The binder covers a mostly helical face of a response regulator receiver domain from Lunatimonas. This surface has a nonpolar middle, with acidic side chains at one end and a pair of arginines at the other. Nothing here has been made or assayed: all structures and binding effects are computed.

Target sequence: MKSTFSTLIVDDDKLALHYIMRRAKETLIPGDFHVAENGKEAIDKLEDLSDDTDQVLVLLDLNMPVMTGWDFLDLLTGKPYKEKTLVVIVTSSTSQIDKDRSKKYKEVIGYIEKPLATETLREVLYLFDNNLIVTKPD

Starting binder, an 85-residue minibinder: MTREEVREFFEDKVEYFREKVEEEGLDEEELAKLAYEFYREFIERHGDELDEEIEYLKSEGGGSKRYQALQLIKELGEEYKEENQ

Backbone model:
């Protein structure tokens, strides 16, 4: 049996998408990388990925117009594929209120303040799953 | 140029780069070419000041849109240059 993995990067800023993609690839996360520029596109792509992939990592910005990262998380809660979805929030918000709120979502395994550092992402993923996704950071 | 004028130069060019990327749906090769053109212009006009500006933007509170854009331009520009010697 083959385990498959995909990463979906969600941010309405196209330059942020490219920057975050490069940092994520540097962690050597296995599998394919995808992007979405808004919450609607993100939900649609996550549904498609979930049909074909055993596990999906979502790197999620909170501050998006129309459908926020919080709206995305609320929608995900009602979906059957939430059980194969992991979320790391990558956002400019330094608010403790936002950090505390994020802990209420079981899918959220990390909260990273922008700009994304490769080693910070590696640490979050390693602590969650101890070498399953990435190797131990130096 | 004064230090303030150099900073305004980087700000203006990063903003122009952002506008081009956001308007034009560039593939990775097109993005790298654009980044190289801007990276080369930065170096020609301001030498080693690029690294100083990146470090300044990094220290201004993290998460800076300008930091991410300028660092991206530098990385893509350097890689494109190395690949196309």
């Amino acid at each position: 049996m083959k385990s498959t993995f995909s990463t979906l990067i969600v941010d309405d800023d196209k330059l942020a998408l490219h920057y975050i993609m490069r940092r994520a690839k540097e962690t050597l996360i296995p599998g394919d990388f995808h992007v979405a520029e808004n919450g609607k596109e993100a939900i649609d792509k996550l549904e498609d990925l979930s049909d074909d992939t055993d596990q999906v990592l979502v790197l999620l910005d909170l501050n998006m117009p129309v459908m926020t990262g919080w709206d995305f998380l609320d929608l995900l809660t009602g979906k059957p594929y939430k059980e194969k979805t992991l979320v790391v929030i990558v956002t400019s918000s330094t608010s403790q209120i936002d950090k505390d709120r994020s802990k209420k979502y079981k899918e959220v395994i990390g909260y990273i303040e922008k700009p994304l550092a490769t080693e910070t992402l590696r640490e979050v993923l390693y602590l969650f799953d101890n070498n399953l996704i990435v190797t131990k950071p130096d | 140029m004064t230090r303030e004028e150099v900073r305004e130069f980087f700000e203006d060019k990063v903003e122009y780069f952002r506008e081009k990327v956001e308007e034009e749906g560039l593939d990775e090769e097109e993005l790298a070419k654009l980044a190289y053109e801007f990276y080369r212009e930065f170096i020609e006009r301001h030498g080693d000041e690029l690294d100083e500006e990146i470090e300044y933007l990094k220290s201004e509170g993290g998460g800076s849109k300008r930091y991410q854009a300028l660092q991206l331009i530098k990385e893509l520009g350097e890689e494109y240059k190395e690949e196309n010697q």

On the target, L15, H18, Y19, R22 and R23 lie along a helix, with D13 in the loop before it and K114 and P115 in a neighboring loop. The binder's first helix meets target D13, K14 and L15, its second touches H18, and its fourth runs from P115 across Y19 to the arginines. Each variant is built on the running best, initially the starting binder.

The first variant is E75Y. Binder E75, in the fourth helix, forms salt bridges with target R22 and R23. Versus the running best, E75Y is predicted to bind far worse. The tyrosine lies against target Y19 and R23 and hydrogen bonds to R23. The binder shifts, picking up polar contacts with target D12, S92 and K114 while its Y67 and Q68 leave P115. A neutral ring probably cannot stand in for a charge shared between two arginines.

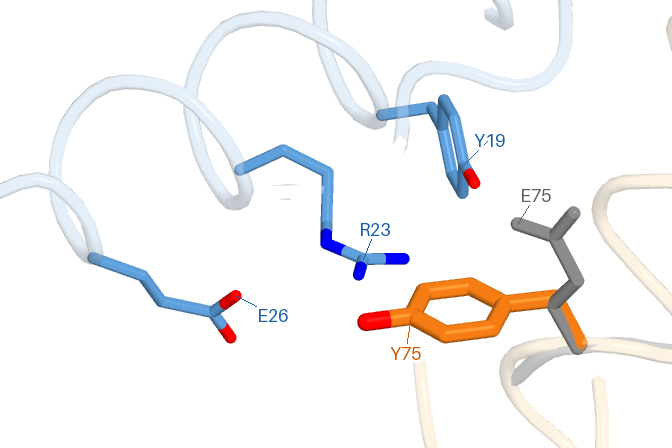
E75Y near target Y19, R23 and E26, with the earlier binder overlaid on the new pose; the old side chain is gray, the new one orange and target residues blue. The close-ups each come from a single predicted structure, whose polar contacts are dashed; a bond that most other predictions lack is treated as absent in the text.

L72W replaces a fourth-helix leucine that rests against target H18. In the prediction, L72W leaves the binder holding the target less tightly. The tryptophan reaches target L15, A16, Y19 and P115, but the pose moves, and binder Q68 and Q71 lose their contacts in that same area. The large ring seems to gain its surface at its neighbors' expense.

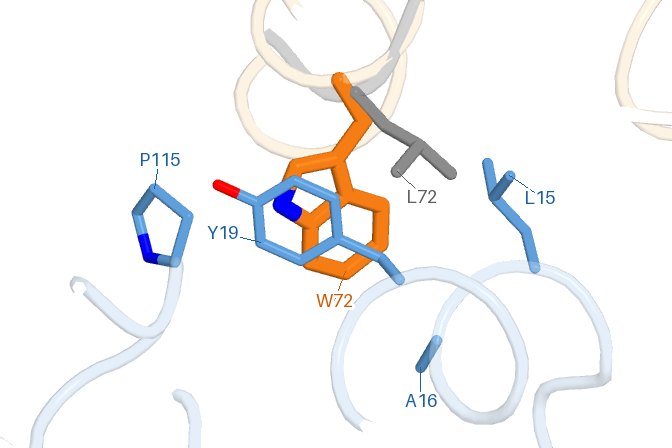
L72W with target L15, A16, Y19 and P115, the earlier binder superimposed on the new pose.

K65M changes a fourth-helix lysine that only grazes target D13. What makes K65M worth a look is that it improves predicted binding. The methionine packs against target D13 and L15. Binder A69 also reaches L15 and E22 gains a hydrogen bond to the target K14 backbone, while L72 leaves H18. An uncharged, flexible chain plausibly suits the edge of L15 better than a lysine that makes little use of its charge. K65M is carried forward.

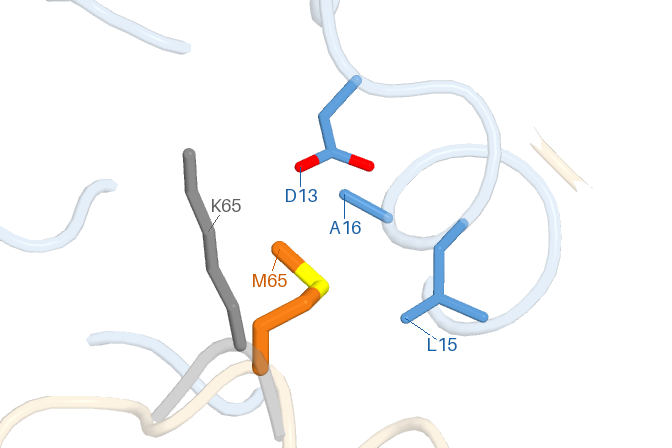
K65M beside target D13, L15 and A16.

V21Y enlarges a first-helix valine that sits against target K14 and L15. With V21Y, predicted binding weakens sharply. The complex cannot be placed reliably, so there are no new contacts to read. The likely problem is size, since a tyrosine needs much more room than a valine.

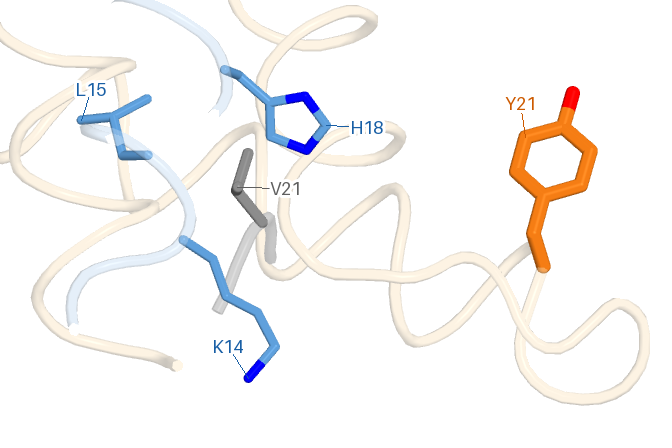
V21Y overlaid on the earlier design's pose, with target K14, L15 and H18.

E79R reverses the charge of a fourth-helix glutamate that forms a salt bridge with target R22. In silico, E79R should lower affinity for the target. The new arginine sits close to R22, so an attraction becomes a like-charge pairing, which probably explains the loss.

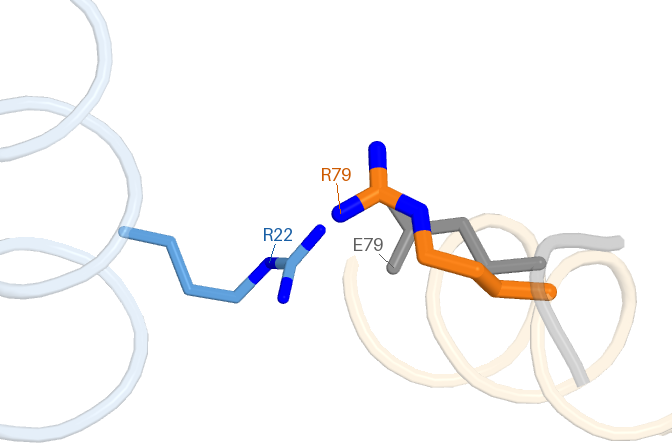
E79R next to target R22.

E28F+E75D changes two binder glutamates. E28, in the second helix, has no consistent target contact, while E75 bridges target R22 and R23 and lies near the like-charged E26. The predicted binding call for E28F+E75D is a large loss. No dependable pose emerges. Aspartate keeps the charge but may be too short to span both arginines, although the new phenylalanine could also be responsible.

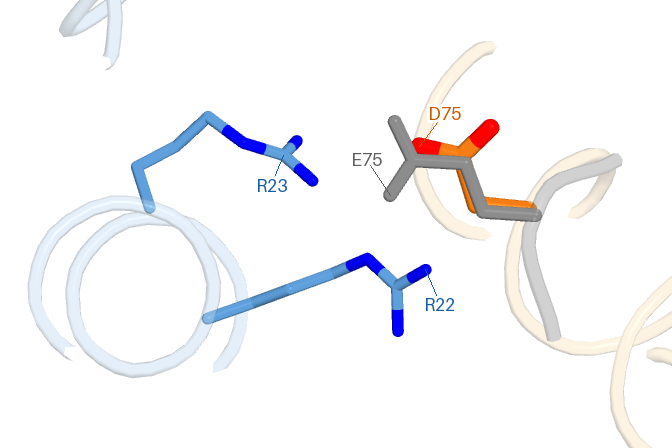
E75D with target R22 and R23.

L72G removes the leucine side chain, which in the running best touches target R22. Versus the running best, L72G is expected to bind much worse. The binder's position on the target becomes uncertain. Glycine leaves a gap and tends to destabilize helices, and either effect could matter. Taken with the tryptophan result, this suggests that the position needs a medium-sized side chain.

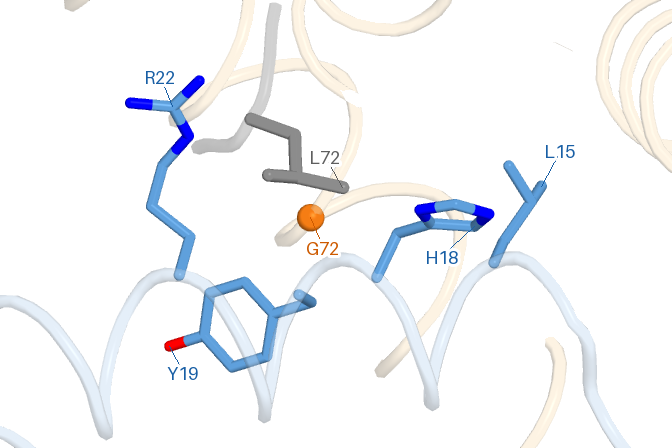
L72G near target L15, H18, Y19 and R22.

Q68Y replaces a fourth-helix glutamine that lies against target Y19 and P115. As modelled, Q68Y probably leaves the binder attached less tightly. The tyrosine keeps both partners and adds target A16 and K114, but binder M65 loses L15. The rigid ring may crowd this spot enough to disturb the packing nearby.

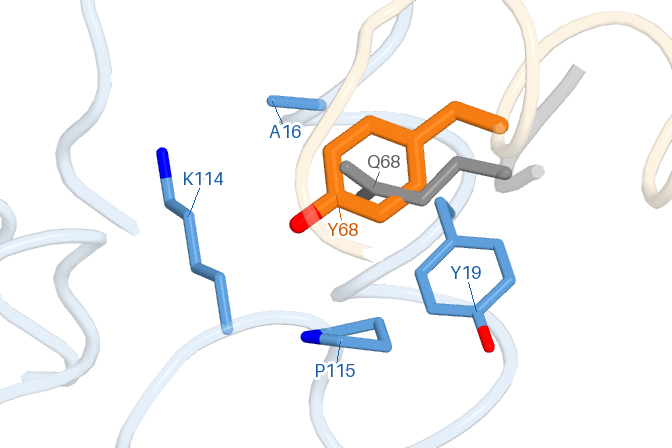
Q68Y among target A16, Y19, K114 and P115.

E22N alters the binder's first helix, where E22 packs against target K14, pairs with its charge and hydrogen bonds to its backbone, but also sits near the acidic D13. E22N merits a look for its improvement in computed binding. The asparagine gives up the salt bridge, hydrogen bonds to D13 and makes backbone hydrogen bonds with K14. Binder E75 also no longer sits close to target E26. Trading repulsion at D13 for a hydrogen bond apparently outweighs the lost ion pair. E22N joins K65M in the running best.

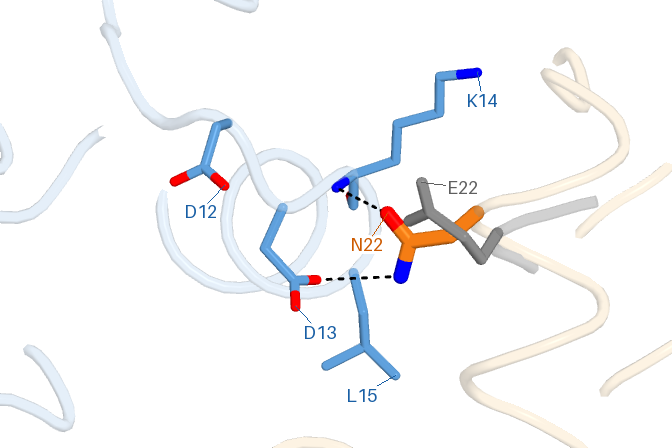
E22N with target D12, D13, K14 and L15.

Q68L+L76R changes two fourth-helix residues: Q68 contacts target Y19 and P115, and L76 leans on target R22. With Q68L+L76R, modelled binding weakens. L68 keeps the glutamine's partners, and the backbone of binder L26 gains a hydrogen bond to target H18. R76 still touches R22 but brings a positive charge beside it. That repulsion is the likelier cause, though the pair does not isolate it.

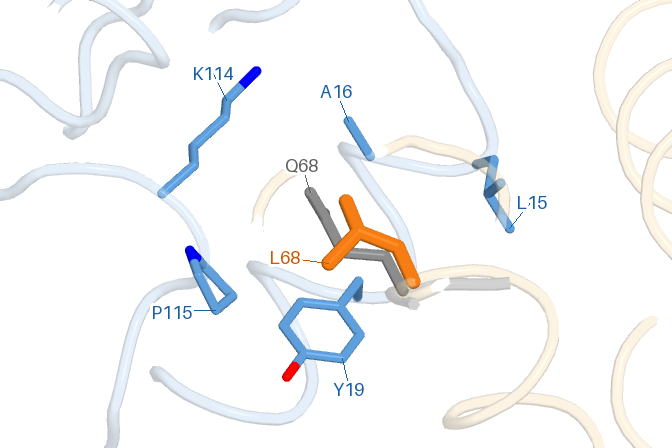
Q68L with target L15, A16, Y19, K114 and P115.

R18A+E28L removes two binder charges. R18, in the first helix, forms a salt bridge with target D13 and packs against L15, while E28 now pairs with target K25. In silico, R18A+E28L should lower affinity substantially. A18 only brushes L15, and L28 scarcely reaches target H18. Binder N22 loses a backbone hydrogen bond to K14, although L72 gains contact with Y19. Two salt bridges vanish with little in return, and either loss may drive the result.

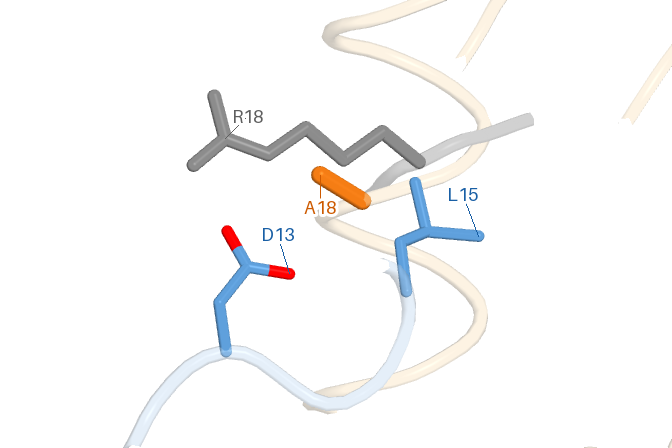
R18A beside target D13 and L15.

Q68M puts methionine in place of the glutamine that touches target Y19 and P115. The computed binding call for Q68M is essentially no change. Methionine keeps both contacts, and binder L72 picks up Y19. The two side chains are similar in length and flexibility, so shape may count for more than polarity here. The running best keeps Q68.

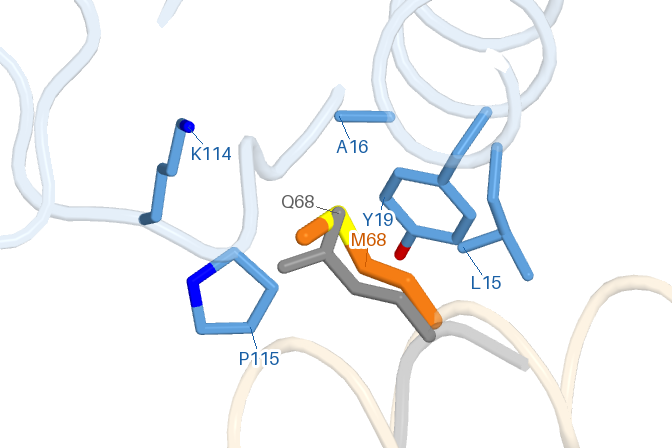
Q68M near target L15, A16, Y19, K114 and P115.

K81E reverses the charge of a fourth-helix lysine with no lasting target contact. Versus the running best, K81E is predicted to bind about equally well. The glutamate also stays clear of the target, presumably too far away for its charge to matter. It is not carried forward.

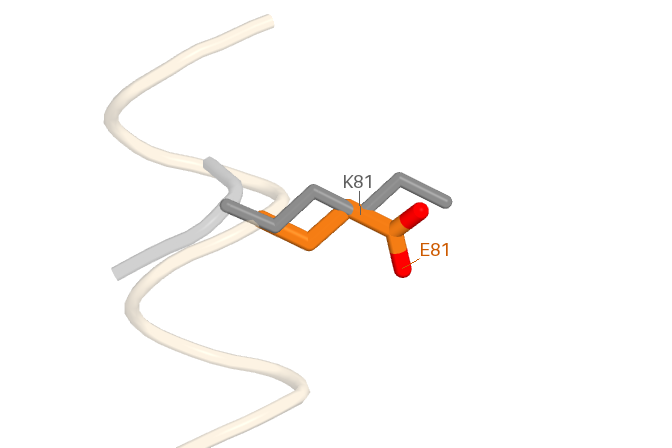
K81E, with no target residue near enough to show.

R18H+S64A changes the binder arginine that contacts target D13 and L15, together with a fourth-helix serine that has no regular target partner. By the prediction, R18H+S64A probably leaves the binder gripping the target more tightly. The histidine hydrogen bonds to D13 and packs against both D13 and L15, while A64 settles against target K114 and P115. A salt bridge at binder position 18 thus seems dispensable when polar contact and packing remain, and the alanine adds a small nonpolar contact. Neither replacement can be credited alone, and both enter the running best.

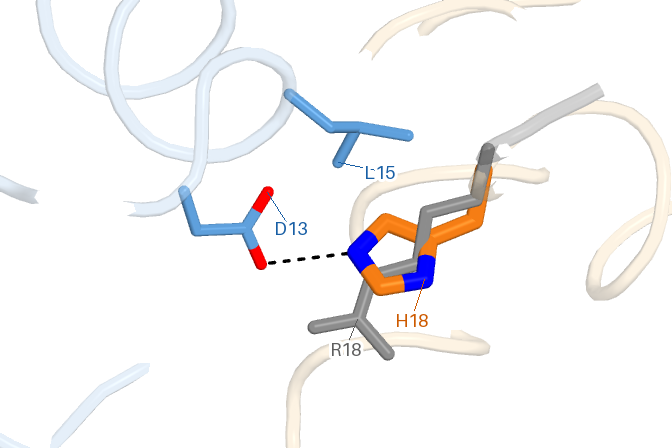
R18H with target D13 and L15.

D27N neutralizes a binder loop aspartate that makes no persistent contact with the target. A look at D27N finds predicted binding about where it was. The asparagine finds no partner either, which probably explains the indifference, and the running best keeps D27.

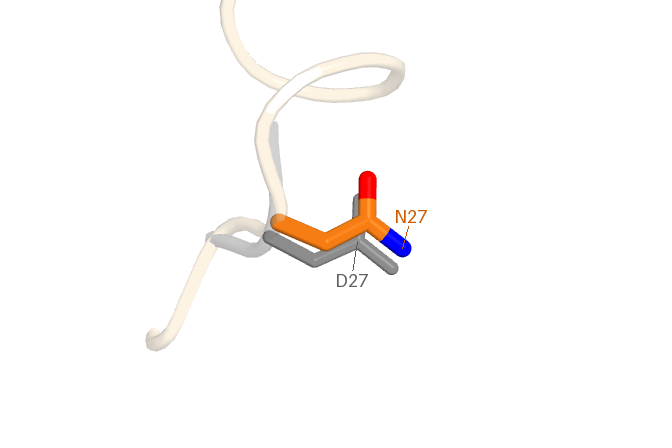
D27N, with no target residue within drawing range.

A64Q+Q68N lengthens one binder side chain and shortens another. A64 touches target K114 and P115, and Q68 touches Y19 and P115. With A64Q+Q68N, binding is expected to weaken. Q64 retains only K114 and N68 only Y19. Both let go of P115, which suggests that covering the proline matters, though the share of each replacement is unknown.

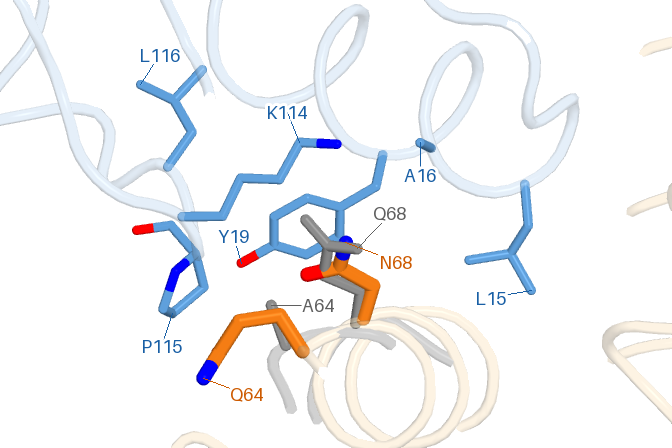
A64Q+Q68N with target L15, A16, Y19, K114, P115 and L116.

The best design overall is R18H+E22N+S64A+K65M. It has a confidently modelled interface and is predicted to bind far better than the starting binder.

Final binder: MTREEVREFFEDKVEYFHEKVNEEGLDEEELAKLAYEFYREFIERHGDELDEEIEYLKSEGGGAMRYQALQLIKELGEEYKEENQ

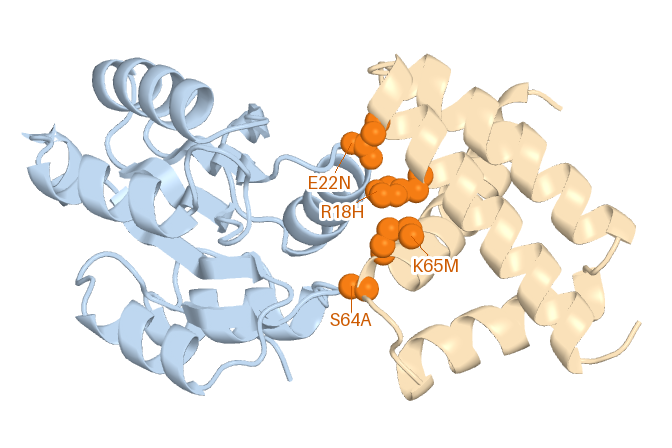
The whole final complex, with the target in pale blue, the binder in pale orange and the side chains that differ from the start as orange spheres.

At target D13 and K14, the predictions favor hydrogen-bonding side chains without negative charge, such as binder N22 and H18, the latter tried only alongside A64. Around target L15 they favor nonpolar cover from binder F17, a compact V21 and A69. Methionine at binder position 65 helps when introduced, although its own contacts are no longer evident in the final model.

Across target Y19 and P115, the favored arrangement has a small residue at binder position 64, a flexible glutamine or methionine at 68 and a medium-sized leucine at 72. Target R22 and R23 are best met by glutamates at binder positions 75 and 79, with leucine at 76. The predictions argue against positive charge facing those arginines, aromatic rings at binder positions 21, 68, 72 or 75, glycine at 72, and stripping the polar contacts from 18 and 28 together.